User: The target is a glyoxalase from Actinomycetes, possibly a single domain of it. What site does the 79-residue minibinder face?

Target: MTENTHHRLNYIEFSVTDLPGAQAFYRTAFGWDFNNYRPGYAGIVGADGNEVGGLALVDEPAPRGGPLVLLYSDDLDATLESVRTAGGALLQGPYEFPGGRRFHFTDPSGNELGVWGP

Starting binder: GEEYVVEMSKKYFRVNGRQYTLEEVAEIIRENFDDDNVASAEVDGGSIVVRYRDGDATDEEFFAKFRAFNARLNERLAQ

Folding the sequences together gives this model.
Amino acid sequence: MTENTHHRLNYIEFSVTDLPGAQAFYRTAFGWDFNNYRPGYAGIVGADGNEVGGLALVDEPAPRGGPLVLLYSDDLDATLESVRTAGGALLQGPYEFPGGRRFHFTDPSGNELGVWGP
Amino acid sequence: GEEYVVEMSKKYFRVNGRQYTLEEVAEIIRENFDDDNVASAEVDGGSIVVRYRDGDATDEEFFAKFRAFNARLNERLAQ
């Protein structure tokens, strides 16, 4: 059932300033896998083997104020430590919200993401 | 000749609860994906490095072909 579906959210692309470093960060912090096509782009491989997003090498950090991507974690405190160890920076939280707890971080390229879970 | 090269960077493949080593998948690619213009598939440094004979394709054309290749590979591993 992992097919492209008309008008469903499909693919999220992050602008990164150091492509090998970004791959190392997301692999270390979240266990992500990648397909490397060319020096300036890596596809993010989802759990079913399909690409769910990408990392695109850019010269300058992306503008602020875009969508917030929230990742899920079964163990939020462990994930926070993994993010710190991998080189991310805590921006906010952990704090409670109706769905559980969450925190926000920046990756080494300056992109803001969140993680939520129980 | 011009080639496209994709490095599929992961420790192993897992599909439908089955786990494949990178070498097992590389062999499947070599044996079953002639129609996708695959010139070689070799394990190197934690990746499968797949080379394609499609050097005349634009990057956009190649991305579309790789997405189709990737979908077919996942279907094959699910069997």

Advisor: The site centres on the target's strand F34 to Y37, with nearby loops and the helix residue R27. The starting binder has no reliable pose there. All structures and binding effects discussed here are computed predictions, not measurements.

User: How do the binder swaps V6K, in the first strand, and A71Y, in the second helix, fare?

Advisor: They are predicted to be harmful, so the start stays. They add a charge and an aromatic ring, but neither design is placed reliably enough for contacts to explain why.

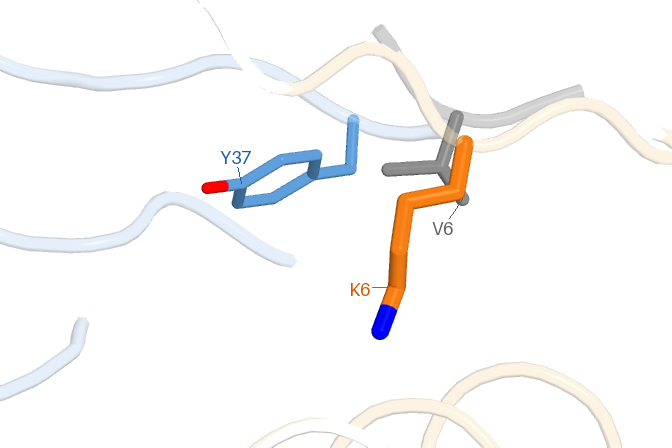
V6K near target Y37, with the old binder laid onto the new pose, the old side chain gray, the new orange and the target blue. The close-ups each come from a single predicted structure, whose polar contacts are dashed; some don't hold up in repeat predictions, and the text doesn't count them.

User: What about V5E and M8L, both in the first strand?

Advisor: This variant underperforms the start in silico and is dropped. Valine becomes an acid and methionine a branched hydrophobe, but the pose stays uncertain, as does the cause.

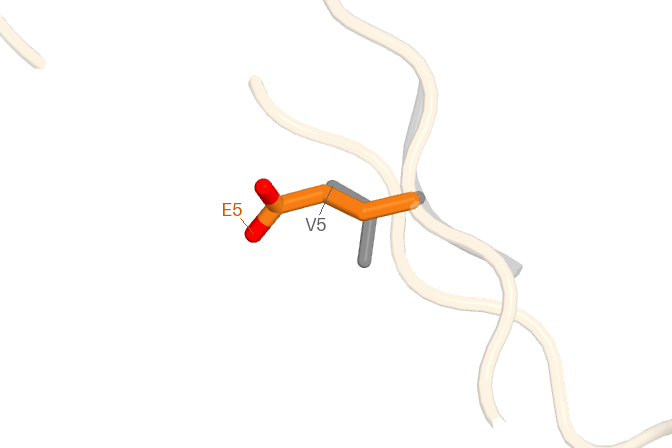
V5E, with the old binder laid onto the new pose and no target residue close enough to draw.

User: And S9D in that strand, with A71R?

Advisor: The pair is predicted to be helpful and gives the best design so far. A credible pose appears: binder D9 forms a salt bridge with target R27 and a backbone hydrogen bond with target F34, while binder R71 rests against target E3. Both new charges meet opposite ones, so either may contribute.

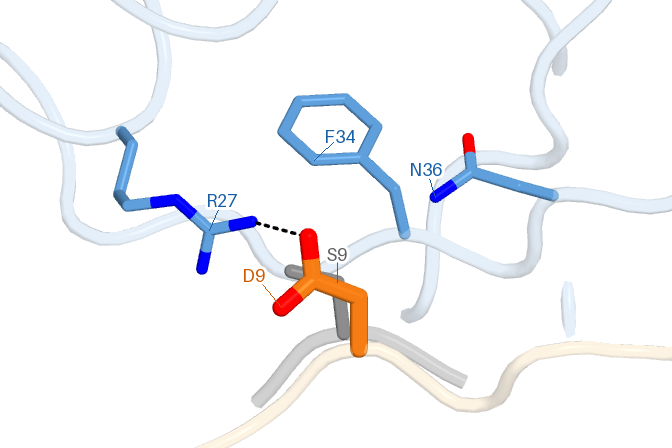
S9D with target R27, F34 and N36.

User: Building on that, what do D59I and A68L do in the second helix?

Advisor: They are predicted to be very harmful and are discarded. Binder D59 only grazes target R38 and binder A68 has no lasting contact, yet these hydrophobic replacements leave the pose uncertain. Such sparse contacts explain little.

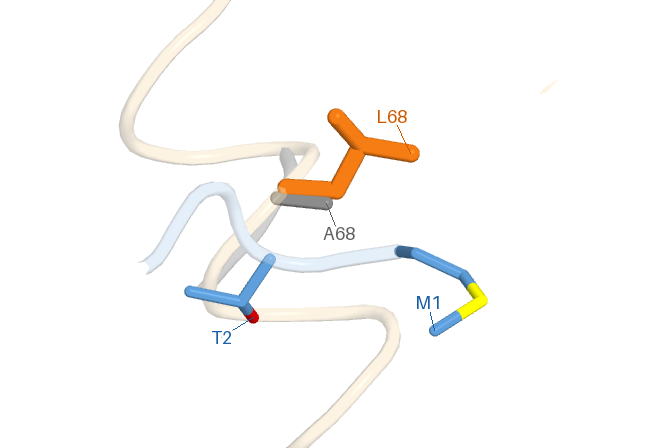
A68L laid onto the earlier pose, near target M1 and T2.

User: How does a round with V6A and R71T go?

Advisor: The variant is expected to be a much weaker binder. Binder V6 lies against target Y37, and binder R71 against target E3. Shortening both plausibly removes that support, and no dependable pose remains.

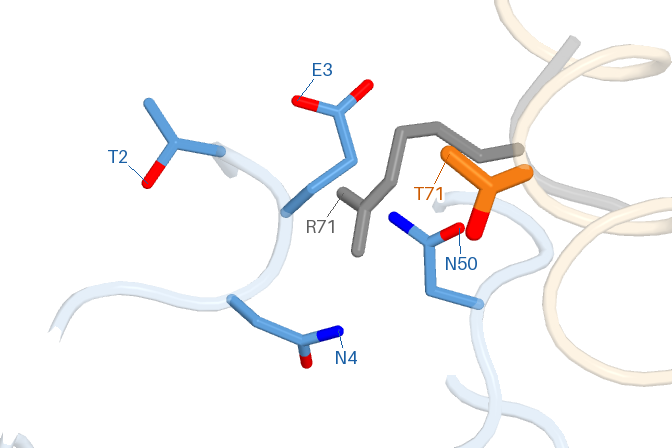
R71T with target T2, E3, N4 and N50.

User: What about F66Q and N70Y in the second helix?

Advisor: They underperform badly in silico. Beforehand, binder F66 sits against target N35, and binder N70 hydrogen-bonds to the backbone of target G49. Afterwards the placement is unclear, perhaps through lost packing, added bulk or both.

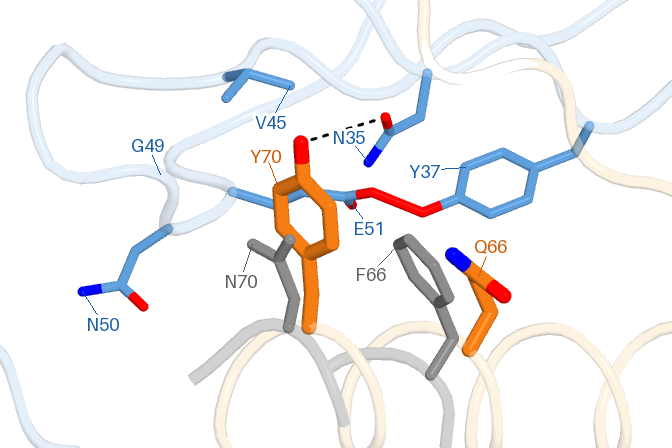
N70Y and F66Q with target N35, Y37, V45 and G49 to E51.

User: And E7D in the first strand, with R71E?

Advisor: These are predicted to be very harmful, and the pose becomes unreliable. Binder E7 bonds to target N36 through backbone and side chain, and aspartate has less reach. Binder E71 might also repel target E3, which the arginine touches.

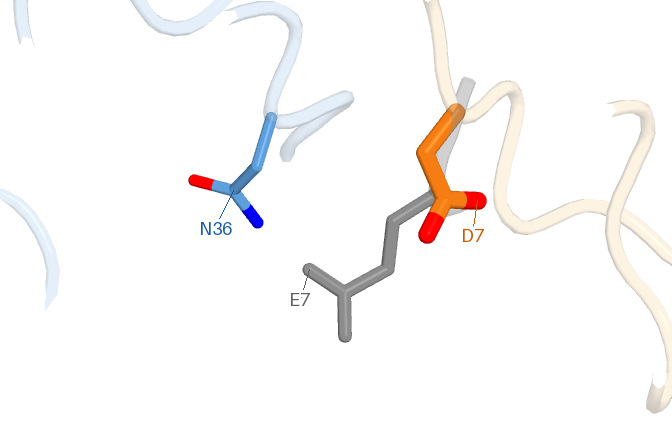
E7D beside target N36.

User: What does K10R do alone, in the loop after that strand?

Advisor: It outperforms by a wide margin in silico and joins the best design so far. Lysine only lies against target D33. Arginine keeps that contact, reaches target V45 and hydrogen-bonds to target N35 and the F34 backbone, probably because its broad guanidinium group offers several donors.

Elsewhere, binder V6 and N70 gain contacts with target N35, and binder F62 with target Y37, while binder E7 loses its side-chain bond.

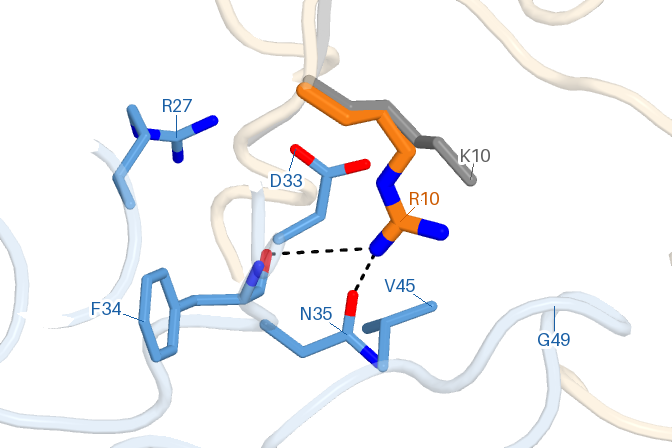
K10R with target R27, D33, F34, N35, V45 and G49.

User: From there, how about E7T and D9S?

Advisor: The result is expected to be a weaker binder and is set aside. Both positions keep their backbone bonds, but serine loses the links to target R27, a plausible cause. The contacts just gained by binder V6, F62 and N70 also vanish.

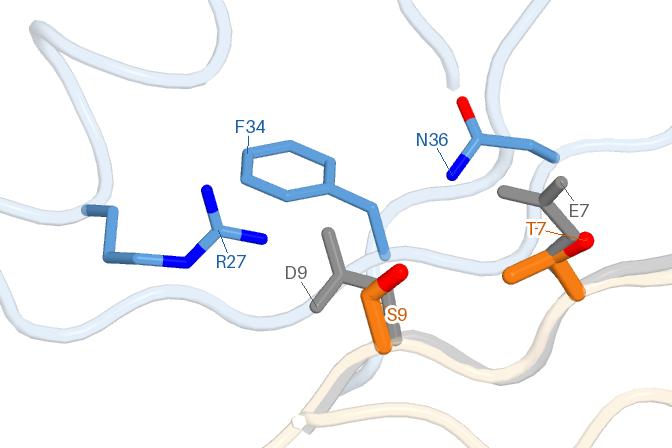
D9S and E7T with target R27, F34 and N36.

User: And R10Y by itself?

Advisor: This swap is predicted to be very harmful, leaving no trustworthy pose. Tyrosine presumably cannot reproduce arginine's hydrogen bonds to target F34 and N35, and it offers no positive charge beside target D33.

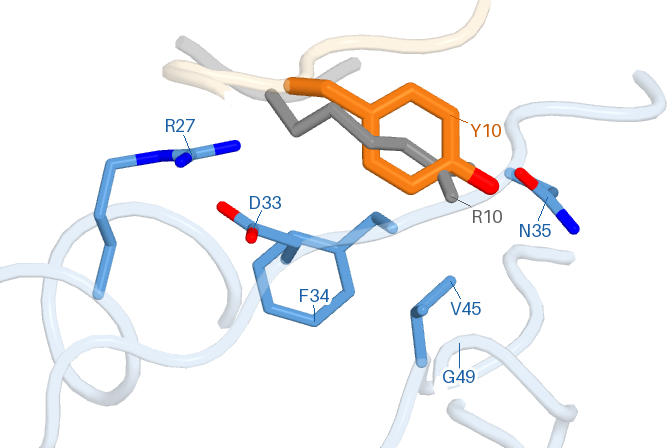
R10Y laid onto the earlier pose, near target D33, F34, N35 and V45.

User: What happens with E7R and, in the second helix, N74F?

Advisor: The pair underperforms heavily in silico. Binder R7 keeps the backbone bond to target N36. Binder F74 lies against target D48 and G49 but cannot make asparagine's hydrogen bonds to target G49 and N50, and binder N70 loses its bond to target N35. Those losses may matter, as may the charge reversal.

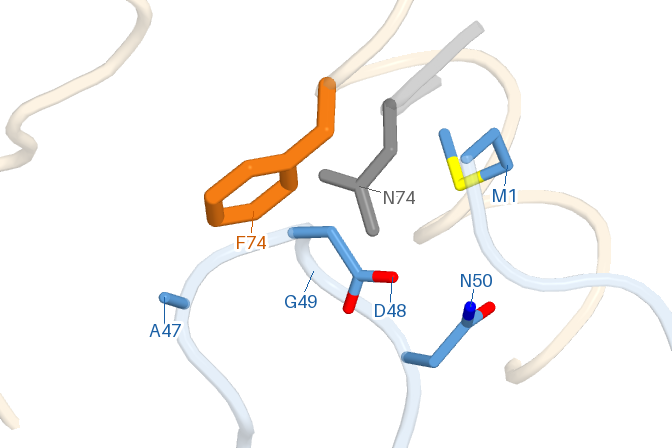
N74F with target M1 and A47 to N50.

User: How about V5W in the first strand and F63Q in the second helix?

Advisor: This is expected to be a stronger binder and becomes the best design so far. Binder V5 only brushes target N36 and Y37, whereas tryptophan rests on target R38, a pairing that suits an aromatic ring. Binder Q63 keeps target Y37 and trades R38 for Y41, while binder N70 loses its bond to target N35. Neither swap can be credited alone.

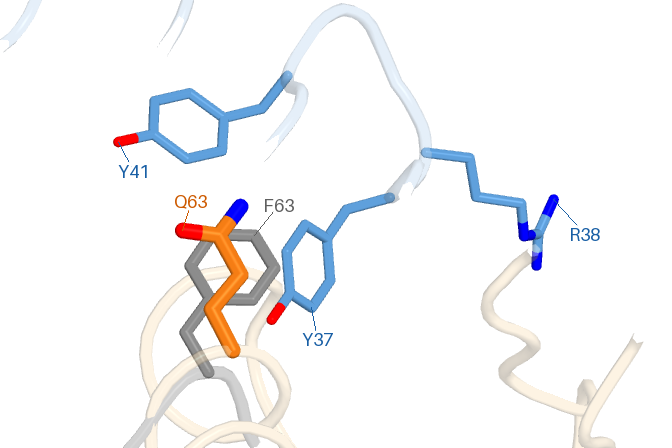
F63Q with target Y37, R38 and Y41.

User: What of E2Y in the opening loop and R14F in the second strand?

Advisor: Together they are predicted to be very harmful, and the placement becomes doubtful. Tyrosine cannot replace binder E2's salt bridge to target R38. Binder R14 only skims target A47, though its replacement could also matter.

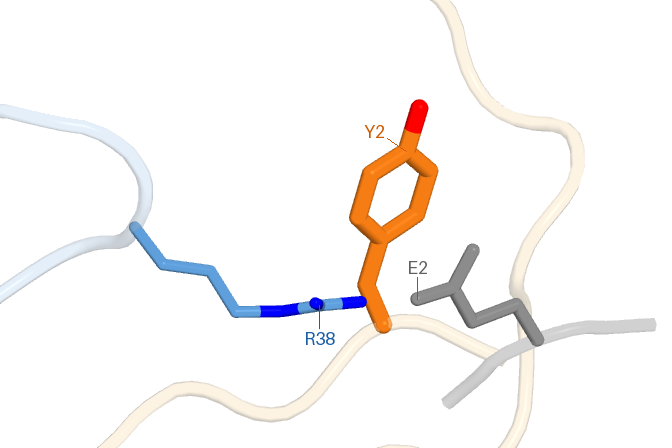
E2Y laid onto the earlier pose, beside target R38.

User: And E7N with D59A?

Advisor: That variant underperforms in silico. The backbone bond to target N36 survives, but binder A59 loses aspartate's light touch on target R38 and P39, and binder R67 stops nestling against target E51. Removing an acid near target R38 may cost some attraction.

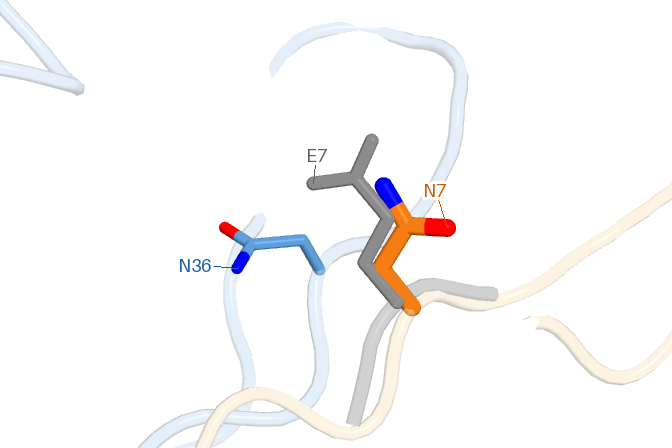
E7N beside target N36.

User: What if E7N comes with D9E instead?

Advisor: The pair is predicted to be harmless, with no clear gain, so the best design so far stays. Binder E9 keeps the salt bridge to target R27, loses the backbone bond to it and adds a hydrogen bond to target N36. Strand pairing holds, and binder N74 gains contact with target M1. Either acid seems acceptable, although the swaps could offset each other.

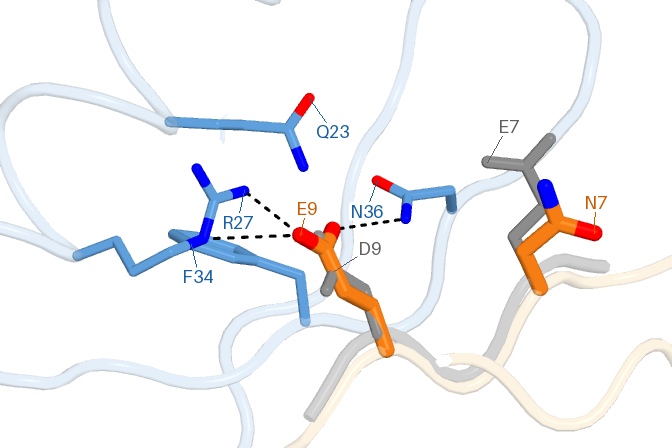
D9E and E7N with target Q23, R27, F34 and N36.

User: How does a round of V6E and F66Y turn out?

Advisor: A much weaker binder is expected, with no settled pose. Binder V6 and F66 both press against target N35 and Y37, and burying a charge or a hydroxyl there is probably costly.

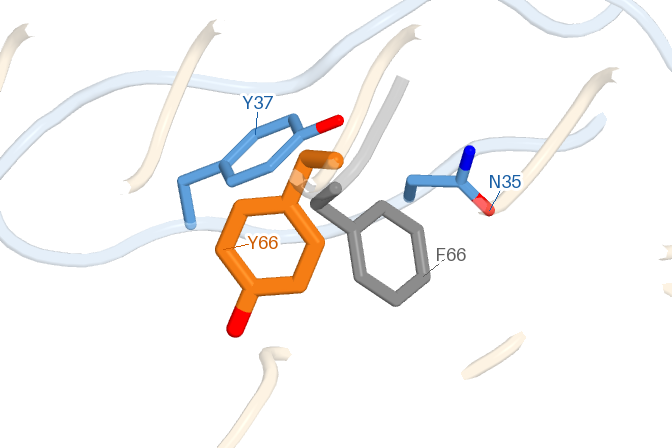
F66Y laid onto the earlier pose, near target N35 and Y37.

User: What about W5A and N70D?

Advisor: They underperform severely in silico. Alanine gives up the contact with target R38 and just grazes target N36. Binder D70 bonds to target N35 instead of G49 and sits near the negative target E51. Lost packing and repulsion may both contribute.

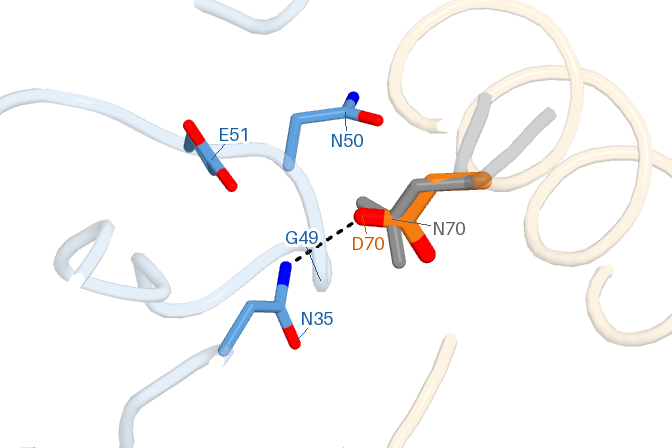
N70D with target N35, G49, N50 and E51.

User: And N70T with N74Y?

Advisor: These swaps are predicted to be harmful and are not kept. Binder T70 bonds to target N35 and touches G49, binder Y74 covers target A47 to G49, and binder D9 gains packing against target F34. That apparently fails to repay the lost hydrogen bonds to target G49 and N50.

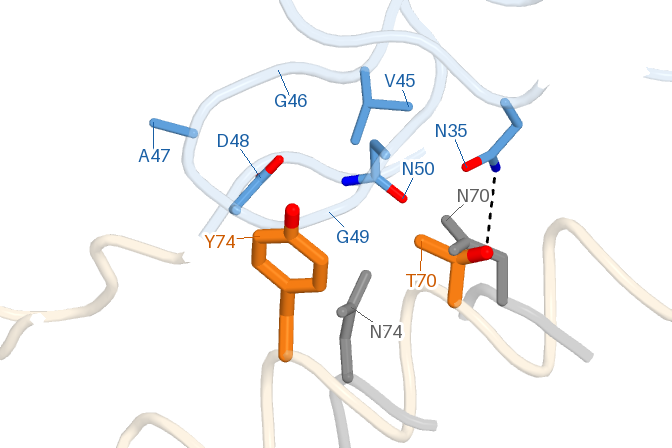
N74Y and N70T with target N35 and V45 to N50.

User: Which design ranks highest overall?

Advisor: The one carrying V5W, S9D, K10R, F63Q and A71R. It is expected to be a much stronger binder than the start, with a confidently modelled interface.

Final binder: GEEYWVEMDRKYFRVNGRQYTLEEVAEIIRENFDDDNVASAEVDGGSIVVRYRDGDATDEEFQAKFRAFNRRLNERLAQ

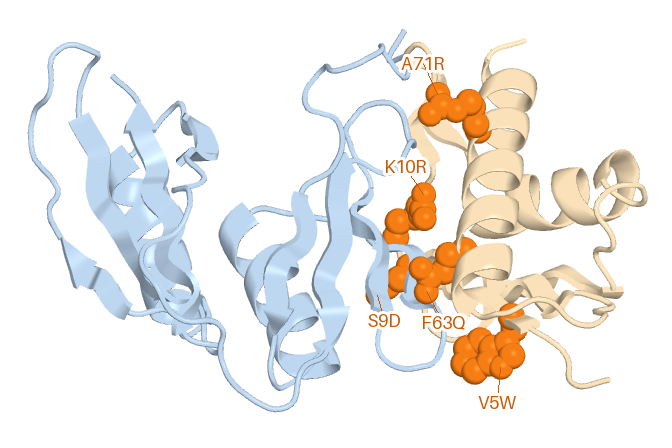
The final complex, with the target pale blue, the binder pale orange and side chains that differ from the start as orange spheres.

User: What does this target want from a binder?

Advisor: The predictions favor a strand whose positions 7 and 9 pair with the backbone of target N36 and F34, with an acid at 9 facing target R27. Arginine at binder position 10 has the clearest support, since single swaps isolate it.

Paired swaps suggest keeping hydrophobic binder V6 and F66 against target N35 and Y37, with binder Q63 nearby, and acidic E2 and aromatic W5 of the binder beside target R38. Along the binder's helix, they favor the neutral amides N70 and N74 at the target's G49 loop, and R71 near the target's N-terminus.

The predictions argue against tyrosine at binder position 10 and, less directly, against small or charged residues at 6, polar groups at 66, acids at 70 or 71, and aromatic rings at 2, 70 or 74.